The target is an HMA domain-containing protein from Rotaria sp. Silwood2, and the binder is an antibody Fv.

Target sequence: MNEFLSTSINDDTETCFVSITGMTCASCVDSIQRNLSKVEGIHSVSVALLSHKAEIKFNPEYIIPSQIAYLINELGFRAEILDTMDNDVDFIDLHV

Starting design: VH: EVQLVESGGGLVKPGGSLRLSCAASGFTFSFSTMHWVRQAPGKGLEWVSSISQDGSDIYYADSVKGRFTISRDNSGNSLFLQMNSLRVEDTAVYYCARLNLFLFKDEPPDSFFNWGQGTLVTVSS VL: QSVLTQTPSASGTPGQRVTISCSGSRSDSRRVQLYWFQQFPGAAPQLLIYRYDQRASGVPARFSGSKSDTSASLAISGLRSEDEAHYYCAALDRSTGVMVFGGGTKVTVL

In silico complex, binder last:
């Protein structure tokens, strides 16, 4: 594959959860998703309006959770990173 | 276009004070950490101080702690360095530097880390 | 007390490849971010490489950065006379906000 440039695209992916207050409608959800999705290193943004939470998948070499929260705050919301000591994200991978 | 313009340099006697300013334009100032970096004549680059995007975290090199104070005014797009108790070894060109927190996909490819042209501080009796 | 060590000089003839090393005590890219700057005489530094190996806007592809466990490197392939400058590595510790510069490498084109 001599034509493929060895561009180092880092596929390292982590997940953080953010509590977001001040979201009053679906357009707020769309605004958060659009603005975060424009940032290099953010792979996905899933916002749950009714539970006031978002799940963000990101590359930690590009962006960190505190910066994600800062950007959400600058959009006019109140964001806090949820405690990652909750081990409910320890997967027992039953599909493998 | 990103611009960083330093001012306030000059000649001062040991023990004196100066206040440096950096006027910023062409980017969202509140999305950037800001830095002062100095270069003595004929020498390498030396980090002096950094301030976070909202001013909540501030850091100093040991050589300047207690004498220099960094600050920023996000409404006025300005960075400052108050330099007190100046010493001959503080003689340098002082650069204002910007580190962009976010790289947005839909913006023109601007530099991620930008420098001003510097302002000369000479401490001499 | 972080220290970045660069060789003080490197040289080559036009068309050659020059490599500059930057070594220090930190290699964790999640904690430490590394930059390369180019500085011409009488001018401010300019960003060349960020995040170890990413070229800044407008930087020619003949400049490349790389990382190993103990060091970072800047390579200049196809050396040109306009590449004669000082090159600095710099590390930002994201956990403390402290920044440190290497001593610089003067590149001479023969």
């Amino acid at each position: 594959m001599n034509e493929f440039l060895s561009t180092s695209i880092n596929d390292d992916t982590e997940t953080c959860f953010v509590s977001i207050t001040g979201m009053t409608c679906a357009s707020c959800v769309d605004s958060i998703q659009r603005n975060l999705s424009k940032v290099e290193g953010i792979h996905s943004v899933s916002v749950a309006l009714l539970s006031h939470k978002a799940e963000i998948k990101f590359n930690p070499e590009y962006i960190i959770p505190s910066q994600i929260a800062y950007l959400i705050n600058e959009l006019g919301f109140r964001a806090e990173i949820l405690d990652t000591m909750d081990n409910d994200v320890d997967f027992i991978d039953l599909h493998v | 276009e990103v611009q960083l313009v330093e001012s306030g340099g000059g000649l001062v006697k040991p023990g004196g004070s100066l206040r440096l300013s950096c006027a910023a334009s062409g980017f969202t100032f509140s999305f950037s950490t800001m830095h002062w970096v100095r270069q003595a004549p004929g020498k390498g680059l030396e980090w002096v101080s950094s301030i976070s995007q909202d001013g909540s975290d501030i850091y100093y090199a040991d050589s300047v702690k207690g004498r220099f104070t960094i600050s920023r005014d996000n409404s006025g797009n300005s960075l400052f360095l108050q330099m007190n108790s100046l010493r001959v070894e503080d003689t340098a060109v002082y650069y204002c530097a910007r580190l962009n927190l976010f790289l947005f996909k839909d913006e023109p490819p601007d530099s991620f880390f930008n420098w001003g042209q510097g302002t000369l501080v000479t401490v001499s009796s | 007390q972080s220290v970045l060590t660069q060789t003080p000089s490197a040289s080559g003839t036009p068309g050659q490849r020059v490599t500059i090393s930057c070594s220090g005590s930190r290699s964790d890219s999640r904690r430490v971010q590394l930059y390369w700057f180019q500085q011409f005489p009488g001018a401010a530094p300019q960003l060349l490489i960020y995040r170890y190996d990413q070229r800044a806007s407008g930087v020619p592809a003949r400049f490349s950065g790389s990382k190993s466990d103990t060091s970072a490197s800047l390579a200049i392939s196809g050396l040109r006379s306009e590449d004669e400058a000082h090159y600095y590595c710099a590390a930002l510790d994201r956990s403390t906000g402290v920044m440190v510069f290497g001593g610089g490498t003067k590149v001479t084109v023969l």

The site spans helical residues S37, K38, Q67, Y70, L71 and E74, loop residues including D12, V39, E40 and P60 through I64, and E14 on a strand. Binder residues carry H: or L: for the heavy or light chain, target residues have no prefix, and numbering is sequential along each chain. Every structure and binding outcome here is computed, not measured. Each mutant is built on and compared with the reference, the best design so far.

H:K105, in CDR-H3, hydrogen-bonds to the backbone of S37 and K38 and rests against K38 and E40. Would ordering H:K105R give a better binder? No, an equivalent one is predicted, so lysine stays. Arginine adds bonds to the backbone of V39 and I42, but stops packing against K38, and the shifted pose costs L:S29 its bond to E61. The gains and losses may cancel.

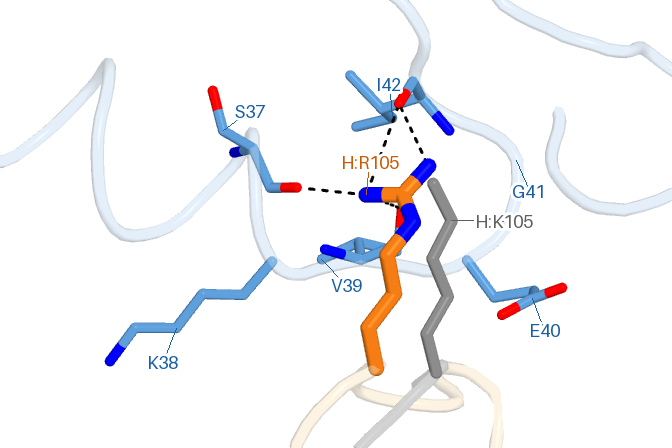
H:K105R beside target residues S37 through I42, with the old side chain gray, the new one orange and the target blue. In every panel, a dashed line is a polar contact in that particular model; the text goes by what most predictions agree on, which may be fewer bonds.

H:S30 in CDR-H1 hydrogen-bonds to E74 and, through backbone, to Y70. H:Q53 in CDR-H2 lies against Y70, while L:Q33 in CDR-L1 only grazes E61. How does H:S30I/H:Q53T/L:Q33K compare with the reference? It probably underperforms by a wide margin, and no reliable pose emerges. Isoleucine cannot replace serine's bond to E74, but the three changes cannot be judged separately.

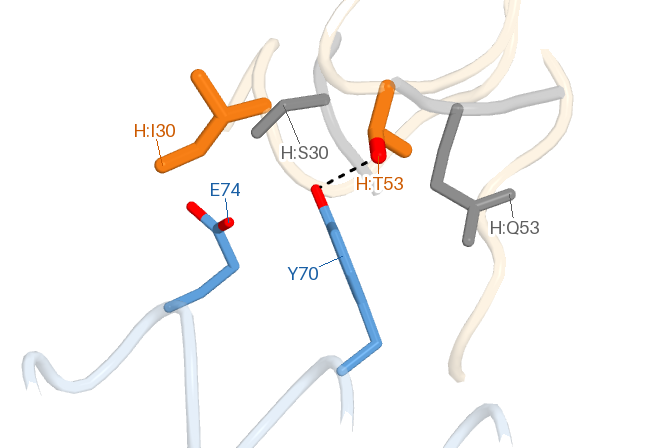
H:S30I and H:Q53T near Y70 and E74.

H:F104, in CDR-H3, sits against K38 and V39. Does H:F104L hurt binding? Yes, predicted binding suffers. Leucine touches the same two residues, and H:K105 even gains a bond to the I42 backbone. A broad, flat ring presumably covers valine and the greasy stem of lysine better.

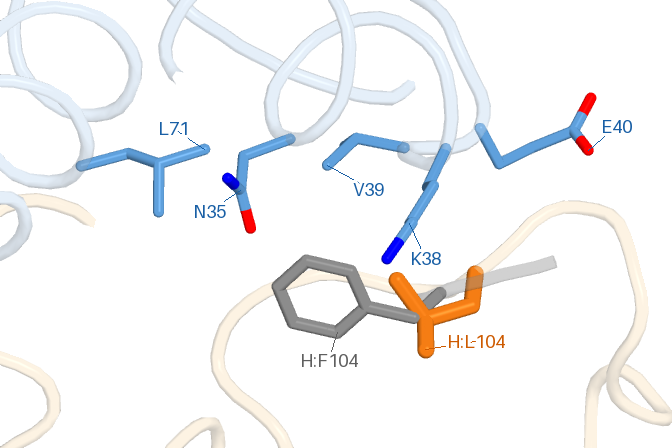
H:F104L with K38, V39 and L71 among its target neighbors.

H:F104T puts a small polar residue on that same K38/V39 patch. Does it help, hurt or do nothing? It hurts badly in the prediction, leaving no trustworthy pose. Threonine likely offers too little nonpolar surface.

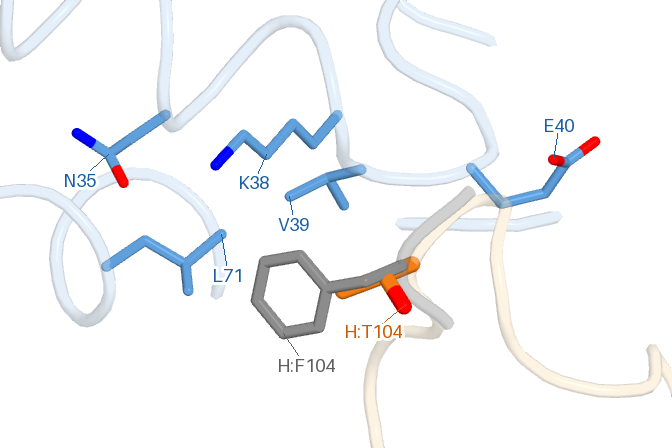
H:F104T near K38, V39 and L71.

L:R51, in CDR-L2, leans on Y62 and hydrogen-bonds to the backbone of E61 and Y62. Is L:R51N predicted to be an improvement? No, a step backward. Asparagine hardly reaches either residue, probably because it is too short. The binder shifts, gaining contacts with Y70, Q67 and the E61 backbone, but H:S30 loses its bond to E74 and L:S29 its bond to E61.

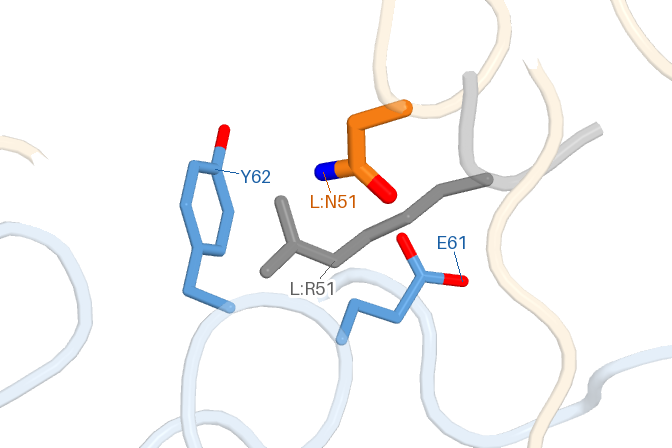
L:R51N next to E61 and Y62.

H:D106, in CDR-H3, packs against K38 and forms a salt bridge with it. Suppose we swap in H:D106F: is that an upgrade? No, a predicted downgrade. The ring finds no lasting partner on the target. Losing the charge pair is the likely cost, and a new contact between H:D54 and Y70 does not repay it.

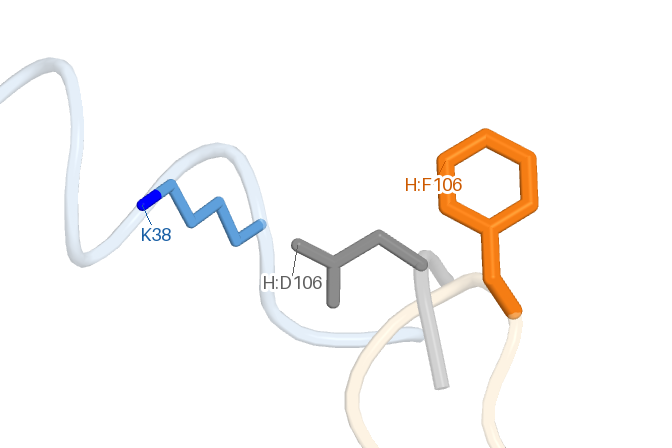
H:D106F near K38.

Back at the ring that covers K38 and V39, would H:F104S make a better binder? No, a much worse one is expected, with no dependable pose. Leucine costs something here and threonine and serine cost far more, which suggests that the patch needs hydrophobic bulk.

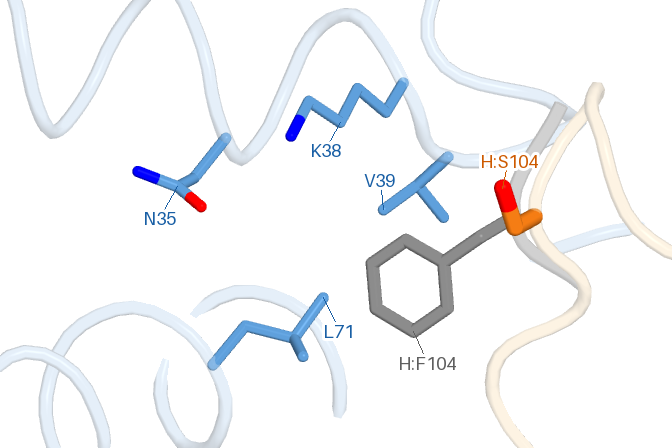
H:F104S near K38, V39 and L71.

H:F104 and H:K105 together hold the S37–E40 stretch, while L:R30 in CDR-L1 forms salt bridges with D12 and E14 and touches P60. How does H:F104Y/H:K105V/L:R30L fare? It probably falls far short of the reference, and its pose is unresolved. Removing two positive charges near acidic residues is a plausible cause, though the added hydroxyl could also matter. None of these changes is tested alone.

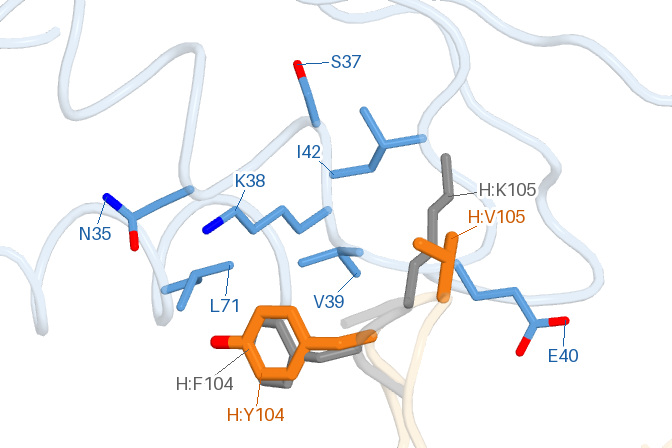
H:K105V and H:F104Y along the target surface around S37, K38, V39 and E40.

H:S30 bonds to Y70 and E74. Does H:S30W harm binding? Yes, predicted binding suffers severely, and no convincing pose is found. A rigid, bulky ring may fit poorly beside this helix, and it brings no charge to complement E74.

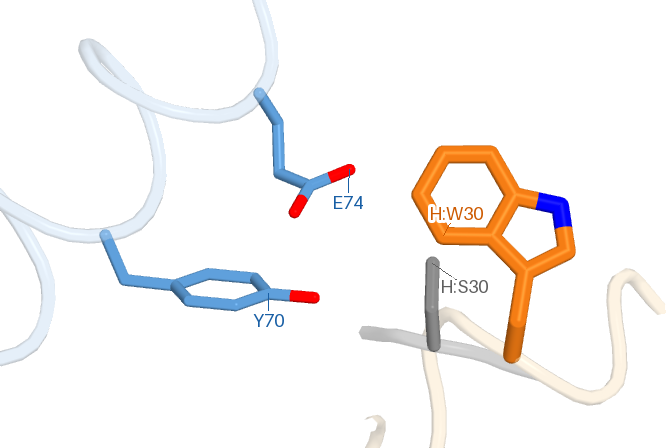
H:S30W beside Y70 and E74.

H:T33, in CDR-H1, has no stable contact with the target. Is H:T33I helpful, harmful or neutral? Helpful, by the prediction, and this mutant becomes the reference. Isoleucine makes no stable contact either, but the pose moves. H:D54 meets Y70, L:R31 meets I64, and L:Q33 bonds to the E61 backbone. Meanwhile, the hydrogen bonds from H:S30 to E74, L:S29 to E61 and L:R94 to P60 disappear. The effect looks indirect, perhaps through packing beneath the loops.

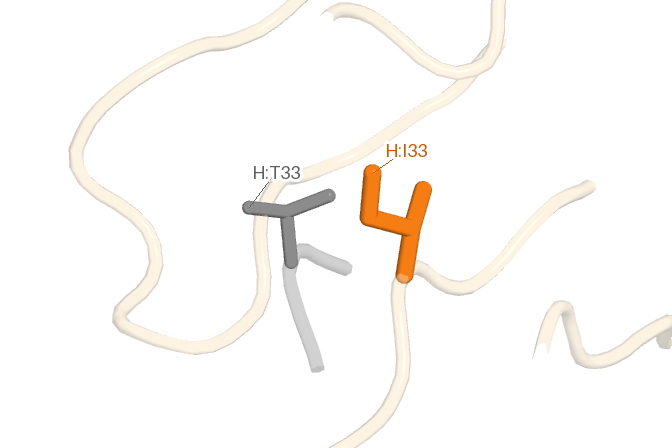
H:T33I, with no target residue close enough to draw.

H:I58, in CDR-H2, also has no regular partner on the target. Is H:I58T expected to improve on the new reference? No, it is a predicted setback. Threonine stays out of contact, while a shift brings L:R94 onto Y62 and takes H:F31 off Y70. That lost aromatic contact may matter, but the cause is unclear.

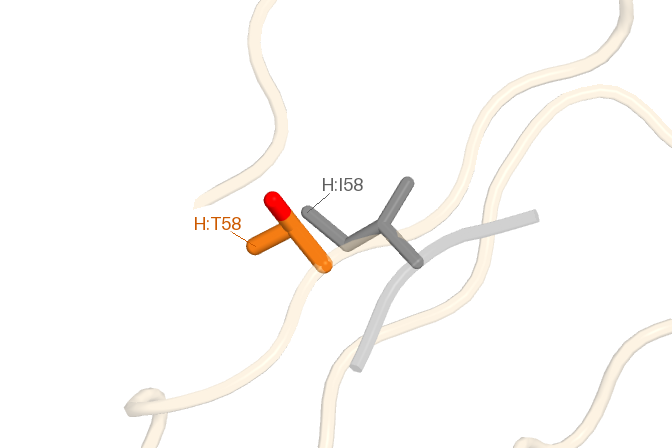
H:I58T, with no target residue near enough to show.

Like H:I58, neither H:L99 in CDR-H3 nor L:V32 in CDR-L1 steadily touches the target. Would H:I58T/H:L99N/L:V32I be an upgrade? Yes, a predicted upgrade, and all three changes join H:T33I in the reference. None of the new residues makes a lasting contact. In the adjusted pose, H:Q53 bonds to Q67, H:K105 to the S37 backbone and L:S29 to E61, while packing is lost between H:F102 and Y70, H:L103 and E40, and H:D106 and K38. Since H:I58T alone does worse, one or both companions probably supply the benefit or alter its effect.

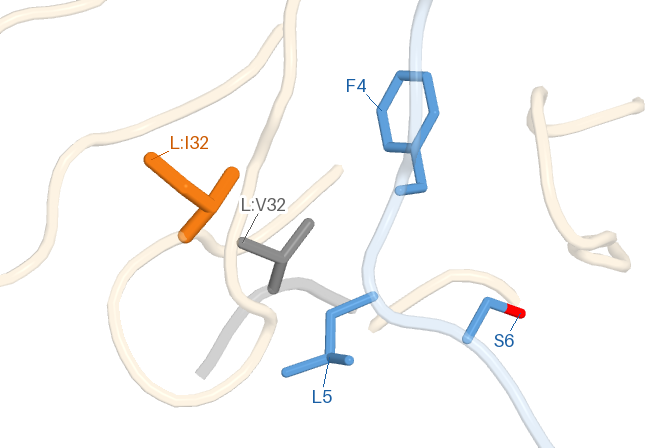
L:V32I with target residues F4, L5 and S6.

H:L103, in CDR-H3, now holds E40 only through a backbone-to-backbone hydrogen bond. Would H:L103M buy us a better binder? No, the two are computed to be about equal, and leucine stays. The pose shifts but the bond survives, as makes sense for a contact that uses no side-chain atoms.

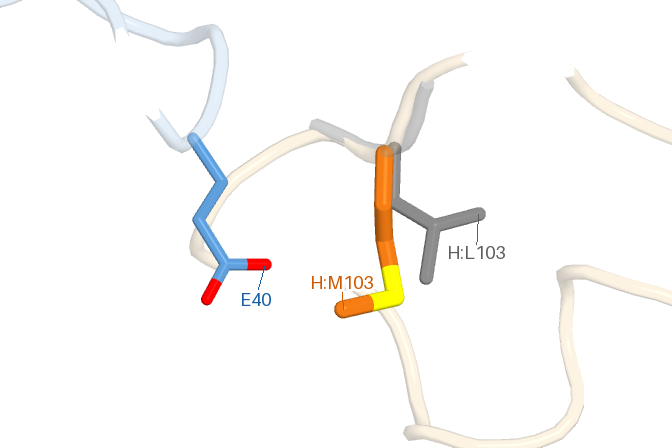
H:L103M beside E40.

In the current reference, H:S30 keeps only its backbone bond to Y70. How does H:S30R measure up? It probably outperforms the reference, and it is carried forward. With a shift in pose, arginine keeps that bond and adds a salt bridge to E74. Tryptophan's poor showing on the earlier reference is therefore unlikely to reflect size alone: a flexible, positive side chain seems to suit this acidic spot.

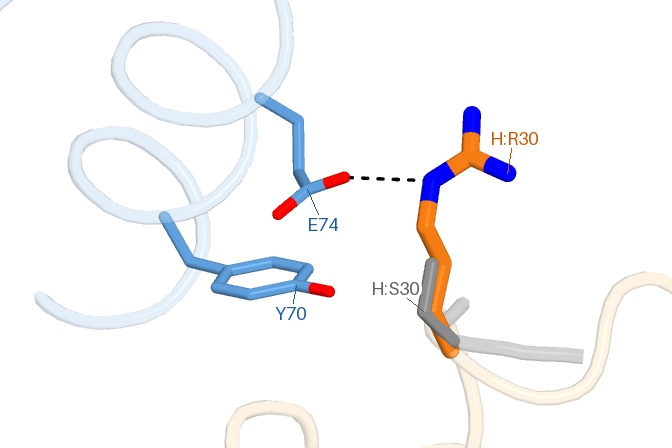
H:S30R beside Y70 and E74.

H:L103 bonds to the E40 backbone, H:F104 now covers L71 as well as K38 and V39, and L:R51 rests on Y62. Does H:L103Q/H:F104M/L:R51L hurt? Yes, predicted binding drops sharply, with no credible pose. Earlier losses at H:F104 and L:R51 make those two changes suspects, but neither is isolated here.

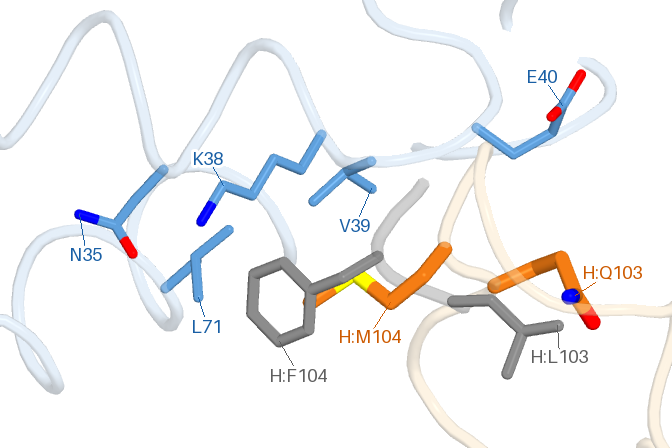
H:F104M and H:L103Q near K38, V39, E40 and L71.

The best design overall carries H:S30R/H:T33I/H:I58T/H:L99N/L:V32I. It is predicted to bind far better than the start, with moderate confidence in its modelled interface.

Final design: VH: EVQLVESGGGLVKPGGSLRLSCAASGFTFRFSIMHWVRQAPGKGLEWVSSISQDGSDTYYADSVKGRFTISRDNSGNSLFLQMNSLRVEDTAVYYCARNNLFLFKDEPPDSFFNWGQGTLVTVSS VL: QSVLTQTPSASGTPGQRVTISCSGSRSDSRRIQLYWFQQFPGAAPQLLIYRYDQRASGVPARFSGSKSDTSASLAISGLRSEDEAHYYCAALDRSTGVMVFGGGTKVTVL

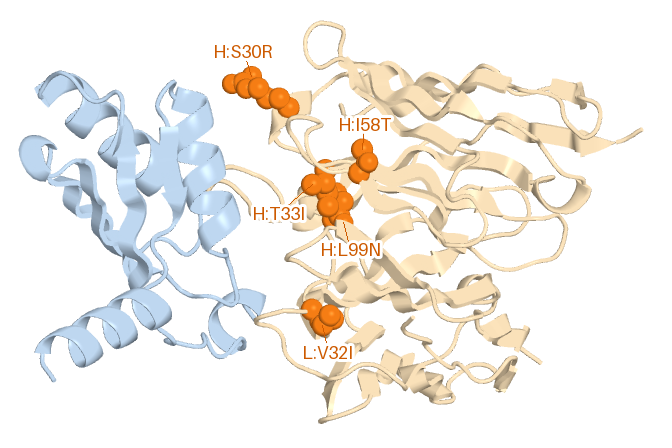
The final complex, with the target pale blue, the binder pale orange and the side chains that differ from the start as orange spheres.

So what does this target want? The predictions favor a hydrophobic center supplied by CDR-H3, with phenylalanine at H:104 over K38, V39 and L71. H:F102 packs alongside on V39, I63, Q67 and L71, and H:F31 covers Y70, though neither is varied here. The neighboring backbone bonds to K38 and E40 tolerate lysine or arginine at H:105 and leucine or methionine at H:103.

Around that center, the predictions favor long, positive side chains: arginine at H:30 for E74, at L:51 against Y62 and, on less direct evidence, at L:30 for D12 and E14. They disfavor small polar residues at H:104, tryptophan at H:30, asparagine at L:51 and phenylalanine in place of H:D106, although that aspartate's salt bridge is not among the final contacts. Positions outside the contact surface, such as H:33, are worth exploring too, with each combination judged as a whole.